# Mutational analysis of a minibinder against the Gp138 spike protein

The target is the Gp138 family membrane-puncturing spike protein of Acinetobacter baumannii.

Target sequence: MALSNNERSPHLLNAINDAIKSALAVLWTNLPCIVDSYDPDKQTVSVTPAIQIPVMREDGSMELVDLPLIPDVPVCWPKAGGFALTFPVKRGDECLVHFSSRCIDLWWQNGGIQPPFENRKHDLSDGFATFAPQSQPKRLKNVATDAVELRNDGGNAKIRINDAG

Starting binder: SLRKEIMRIIIEILEELFERIFEYQTSNFETLLRKYDKHASSSSSSRSSRRSRRVFRNIRRLLEISENTKRKNEEVIEELKEILEEMD

Co-folded model of the target and the binder:
Amino acid sequence: MALSNNERSPHLLNAINDAIKSALAVLWTNLPCIVDSYDPDKQTVSVTPAIQIPVMREDGSMELVDLPLIPDVPVCWPKAGGFALTFPVKRGDECLVHFSSRCIDLWWQNGGIQPPFENRKHDLSDGFATFAPQSQPKRLKNVATDAVELRNDGGNAKIRINDAG
Amino acid sequence: SLRKEIMRIIIEILEELFERIFEYQTSNFETLLRKYDKHASSSSSSRSSRRSRRVFRNIRRLLEISENTKRKNEEVIEELKEILEEMD
């Protein structure tokens, strides 16, 4: 039975929308992750992404699956001008992994201005880890509102700078 | 007709786009598999071995899901080609 013009239009529009969704689904920007291990010599982490992705089963139902462990993710320290702030990264720490627009392999290995080694874009293999976002259960308690603090989690060891000088 | 010719071009573009997306997703997971294999080879504990098998299983499942999506996309393209053949 031939489809009417109205039935044909929804089929094409649906296919275009599906292609857009599929393209966006492979574009990785950043993910909250949990540290699995830390290599202090390379200053890299292996991480487990904390967000599951939905996938469609053959019967049309949706299933949530884990993203796999991502190894060898360089850590970003606050670092400039010959100075750095470093942290004793441990398994279980929460981090944000940012995925580079392009392949970083040669830059990571050599520094300086480098070409991409592979034609990867927004790829899970090209991440940088920062230690900024924390889930609500792991948020700091008693965060100062009147000073800048460098502190441990418990708040019993700190360096403060306030307005009083 | 001009409408039919425009539709044919859109279907060709859409088919190419689906192929590119599949290549990207597959490449993403295959690269991750290679990187993880290097990482795991630096460890020799039995706990590390069980973790490695779980990670490889997870990546292979994601690759299988990518193949399923590819087959469904091919069906969509074939349906669109049938509609095209029926246009004036």

All structures and binding changes described here are computed, and none has been confirmed by measurement.

## Round 1: N28->H

Binder N28, in helix 1, packs against target D123 and hydrogen-bonds to the L124 backbone. The predicted effect of N28->H on binding, judged against the starting design, is a reduction, and the mutation is dropped. The complex can no longer be modelled with confidence, so the cause is uncertain, but a ring may fit poorly where the small amide sat.

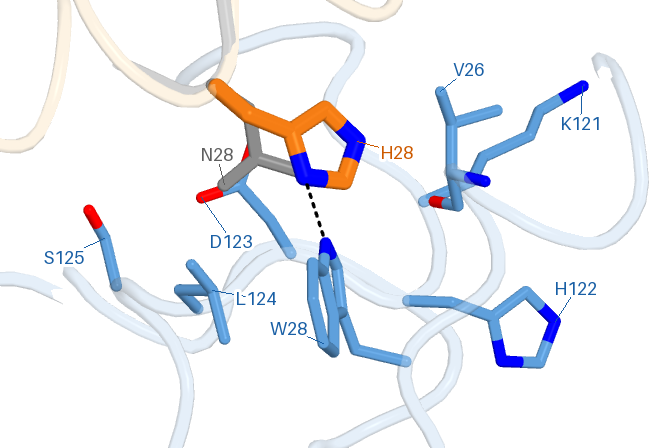
Binder N28->H near target D123 and L124, with the old side chain in gray, the new one in orange and target residues in blue. Throughout, dashed lines are the polar contacts of just the one model drawn; the text counts only contacts that most of the models share.

## Round 2: Y24->K

Binder Y24, in helix 1, rests against target V26 and K121. The binder bearing Y24->K is predicted to engage the target more tightly, and becomes the running best. Lysine stays against V26 and hydrogen-bonds to the backbones of V26 and K121, while binder H39 gains a bond to target S46. The flexible amine probably reaches carbonyls that tyrosine leaves unused.

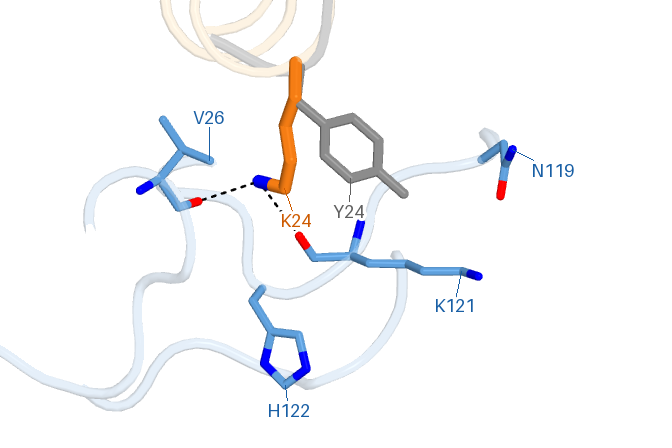
Binder Y24->K beside target V26 and K121.

## Round 3: I21->P and E79->W

Binder I21, in helix 1, covers target A19, S22, A23 and V26, while E79, in helix 2, only grazes H11. There is reason to expect that this pair makes binding much weaker, so it is discarded. Tryptophan packs against H11, but proline loses A19, and binder L80 leaves H11. Proline lacks a backbone NH and may distort the helix, though the mutations are not tested separately.

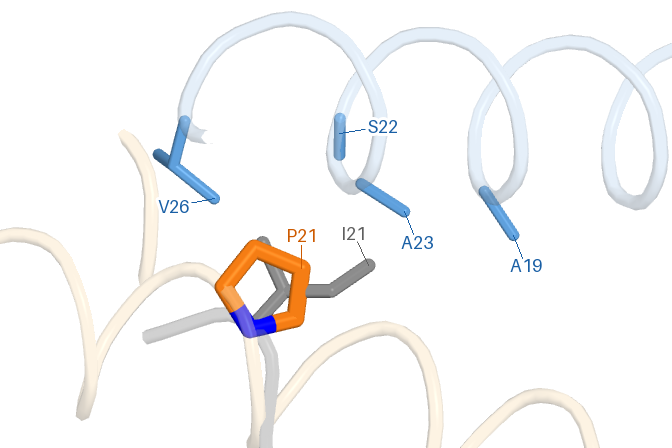
Binder I21->P facing target A19, S22, A23 and V26.

## Round 4: L17->V and L62->Y

Binder L17 contacts target A19, and L62, in helix 2, contacts P68. Introducing both mutations lowers the predicted affinity, and neither is kept. Tyrosine spreads over target I53 and V65 through P68, adding backbone hydrogen bonds. However, the shorter valine scarcely reaches A19, and binder N28 loses D123 and L124. Those losses may outweigh the added contact.

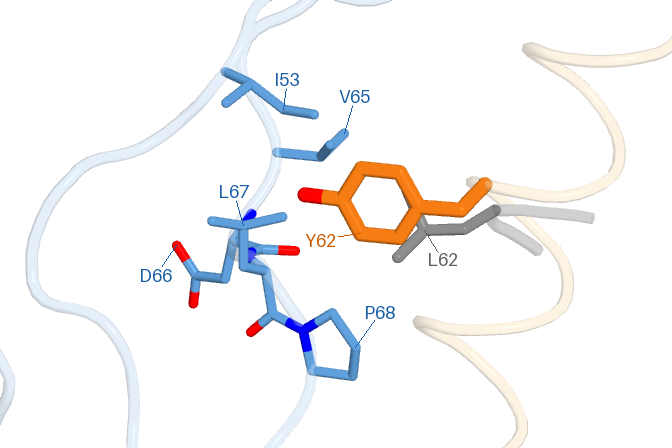
Binder L62->Y beside target I53, V65, D66, L67 and P68.

## Round 5: K24->M, K35->R and K72->R

Binder K24 bonds to the backbones of target V26 and K121, K35 forms a salt bridge with D105, and K72 touches M56. Should these mutations be adopted, the target is expected to be held more weakly, so the running best stands. R35 preserves the salt bridge, and R72 adds a bond to the target's E58 backbone. Methionine cannot make the lysine's hydrogen bonds, which is the likeliest cost.

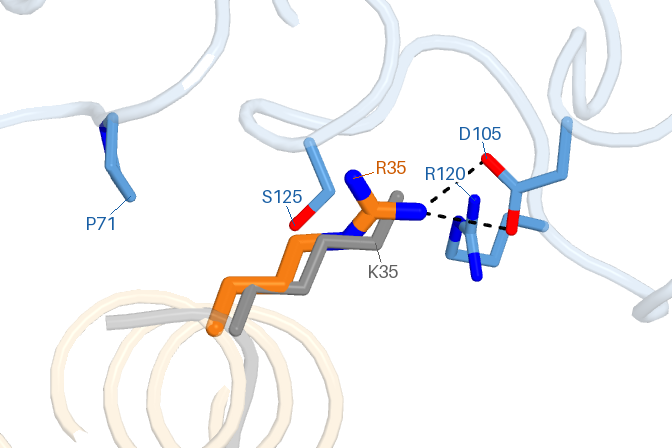
Binder K35->R near target D105, R120 and S125.

## Round 6: R51->K and N58->D

In helix 2, binder R51 pairs with target D36 near the like-charged R91, and N58 lies against P68. If both mutations were made, binding would probably be improved, and this design becomes the running best. K51 keeps the same charge partners, and D58 has no stable contact. Binder N68 newly bonds to the target's M56 backbone and packs against R57 and E58. The benefit may therefore be indirect, and cannot be assigned to either mutation.

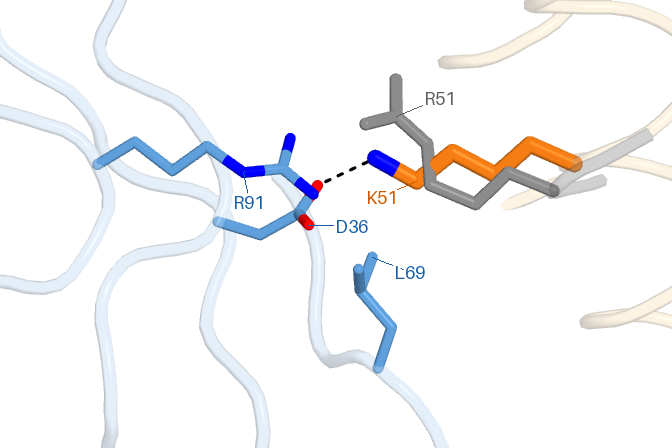
Binder R51->K near target D36, L69 and R91.

## Round 7: I11->V

Binder I11, in helix 1, makes no lasting contact with the target. The computed effect of I11->V on binding is neutral, and isoleucine stays. Valine also remains clear of the target, which probably explains the tolerance.

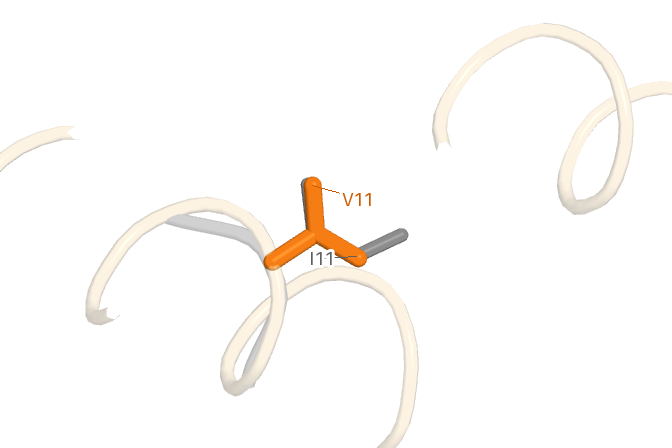
Binder I11->V, with no target residue close enough to be drawn.

## Round 8: L17->M, K72->R and I83->T

Binder L17 touches target A19, K72 touches M56, and I83, late in helix 2, touches R8 and H11. The binder bearing these mutations is predicted to engage the target about as tightly as the running best, which is retained. M17 and R72 keep the old partners, as suits similar side chains, and T83 shifts to target N6. Binder R71 gains a salt bridge to target E58 while N68 loses M56 and R57, so the changes may cancel.

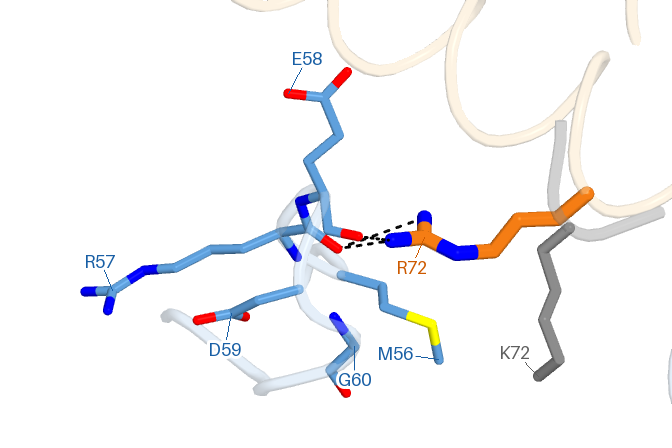
Binder K72->R beside target M56, R57 and E58.

## Round 9: I21->Y, L32->D and V76->N

Binder I21 sits on the target helix around A19 and A23, L32 packs against P68 and I70, and V76 brushes A15. These mutations are expected to make binding much weaker and are rejected. No reliable model of the complex emerges. Tyrosine may crowd the helix, and aspartate would put a charge against nonpolar residues, but neither explanation is isolated.

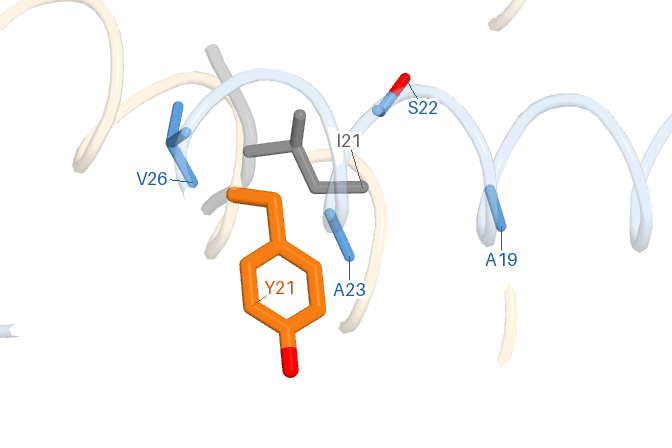
Binder I21->Y with target A19, S22, A23 and V26.

## Round 10: I6->A, F18->M and I21->L

Binder I6 has no regular target partner, F18 lies on target A19, and I21 spans A19 to V26. Introducing the three mutations sharply lowers the predicted affinity, and they are dropped. M18 only skims A15 and A19, and L21 misses V26. Binder L17 also loses A19, and K24 loses its bond to V26. Helix 1 appears to need closely matched shapes here, beyond hydrophobicity alone.

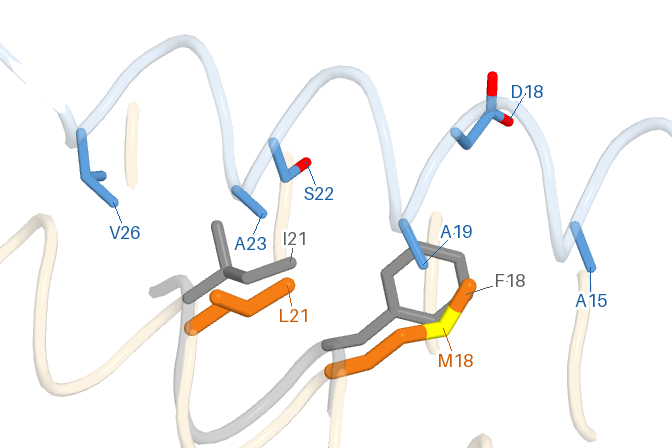
Binder I21->L and F18->M facing target A15, A19, S22, A23 and V26.

## Round 11: L14->F, K24->W and T31->W

Binder L14 contacts target A15 and I16, K24 bonds to the V26 and K121 backbones, and T31 touches R120. With these mutations adopted, the target is modelled as held more weakly, so none is carried forward. F14 keeps its partners and W31 adds E118, but binder R34 loses its salt bridge to that residue. W24 gives up the backbone bonds, as methionine did, again suggesting that they matter.

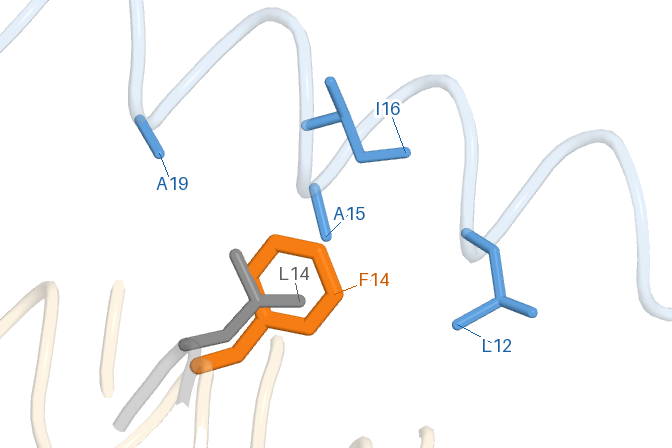
Binder L14->F beside target L12, A15, I16 and A19.

## Round 12: K35->D and K51->E

Binder K35 and K51 form salt bridges with target D105 and D36, near R120 and R91 respectively. If both charges were reversed, binding would probably be compromised, so the lysines remain. D35 bonds to S125 but loses D105, and E51 pairs with R91 but faces the like-charged D36. Binder N28 also loses its bond to L124. The new pairings apparently fail to compensate.

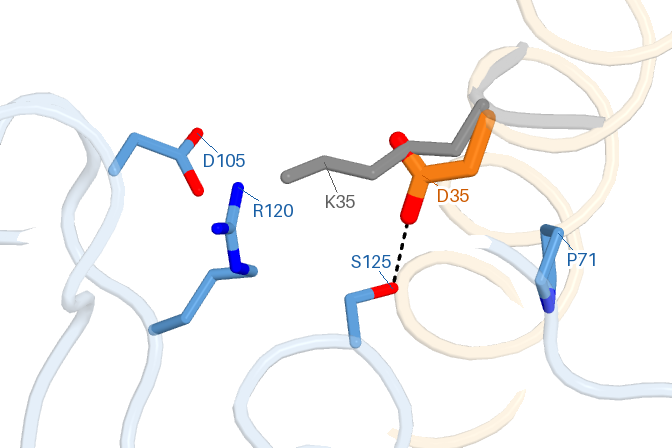
Binder K35->D near target D105, R120 and S125.

## Round 13: T31->N, Y36->F and I83->E

Binder T31 touches target R120, Y36 packs against L69 and P71, and I83 meets R8 and H11. The predicted effect on binding is an improvement, giving a new running best. N31 adds a hydrogen bond to D123, E83 bonds to H11, and F36 keeps its packing without the hydroxyl. Binder K35 trades D105 for the backbones of target P71 and D72, moving away from R120. Better-placed polar groups may explain the gain, though no mutation is isolated.

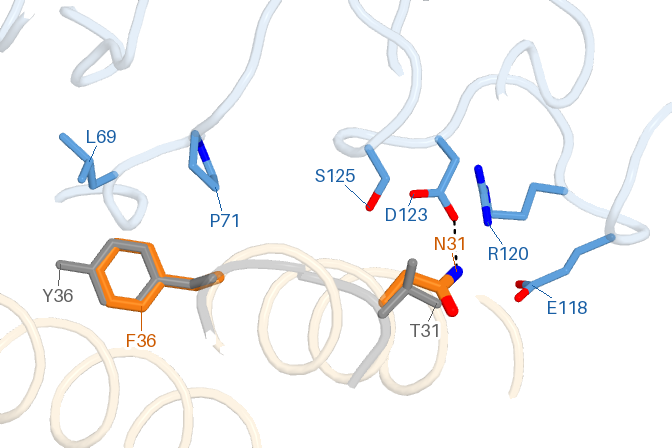
Binder T31->N and Y36->F near target L69, P71, R120 and D123.

## Round 14: H39->K, L62->F and V76->Q

Binder H39 packs against target P71 and bonds to D72, L62 contacts P68, and V76 grazes A15. The binder bearing these mutations is predicted to engage the target less tightly and is set aside. F62 covers the same broad patch as tyrosine, and Q76 bonds to target D18. However, K39 loses D72, binder L32 loses P68, and N68 loses M56 and R57. A ring at 62 may displace other contacts, although both ring variants come with other mutations.

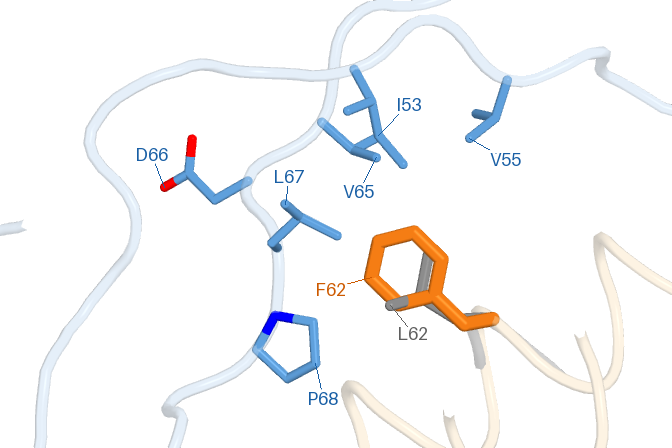
Binder L62->F beside target I53, V65, L67 and P68.

## Round 15: L2->A, I21->V and R71->K

Binder L2 has no persistent contact, I21 covers target A19, S22 and A23, and R71 just reaches E58. These mutations are expected to make binding neither stronger nor weaker, and are not kept. A2 and K71 have no stable partners, and V21 exchanges A19 for V26. Valine shares isoleucine's beta-branching, which may explain why it is tolerated while designs with proline, tyrosine or leucine fare badly.

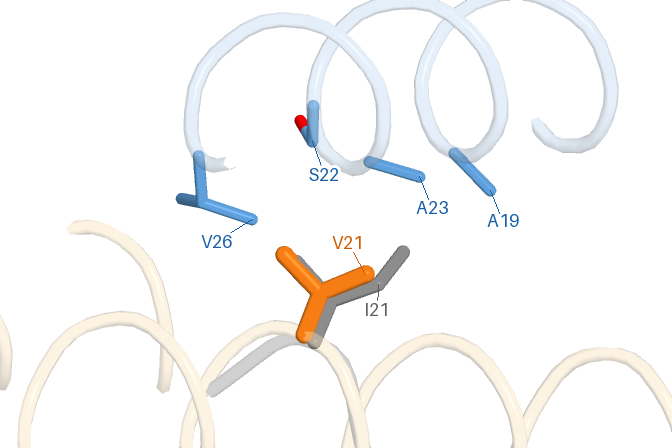
Binder I21->V facing target A19, S22, A23 and V26.

## Round 16: E83->H

Binder E83 packs against and hydrogen-bonds to target H11. Introducing E83->H leaves the predicted affinity about level, and glutamate stays. Histidine makes no lasting contact, while binder M7 gains target L12. The H11 bond thus seems dispensable, suggesting that the gain in round 13 owes more to position 31 or 36.

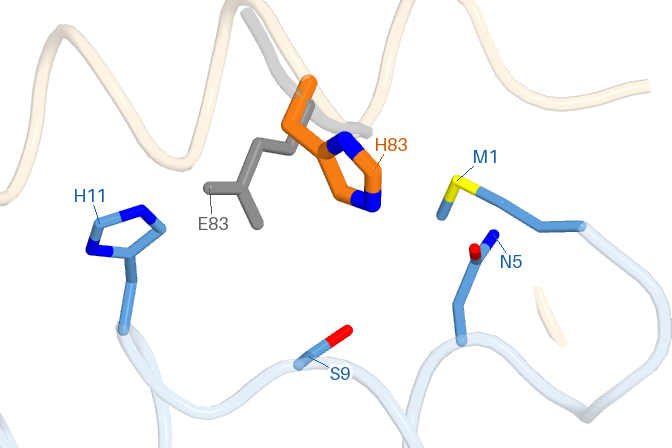
Binder E83->H near target S9 and H11.

## Overall best design

The round 13 design is the best overall, carrying Y24->K, T31->N, Y36->F, R51->K, N58->D and I83->E. It is predicted to bind far better than the starting design, with a confidently modelled interface.

Final binder: SLRKEIMRIIIEILEELFERIFEKQTSNFENLLRKFDKHASSSSSSRSSRKSRRVFRDIRRLLEISENTKRKNEEVIEELKEELEEMD

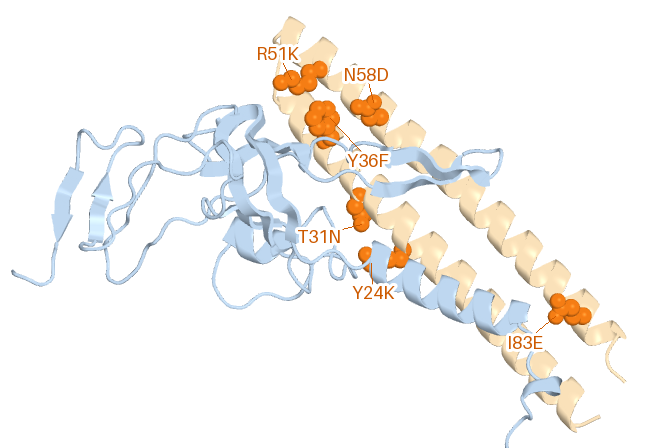
The final complex, with the target in pale blue, the binder in pale orange and side chains that differ from the start as orange spheres.

## What the target wants from a binder

The predictions favor close nonpolar packing of binder I10, L14, L17, F18 and I21 along the target helix from L12 to A23, with isoleucine or valine at 21. Binder L32, F36, I59 and L62 provide a second nonpolar surface against target P68 through P71.

Around these patches, the models favor well-placed hydrogen bonds: binder K24 to the target's V26 and K121 backbones, N28 to the L124 backbone, N31 to D123, and K35 and H39 to the loop at P71 and D72. Binder K51 pairs with target D36. Binder positions 2, 11, 71 and 83 appear tolerant.

Histidine at binder position 28 is disfavored on its own. Evidence from combined mutations also argues against proline, tyrosine or leucine at 21, nonpolar residues at 24, aspartate at 32, aromatic rings at 62, and acidic residues at 35 and 51 together. Added contact alone does not ensure better predicted binding, particularly when established contacts are lost elsewhere.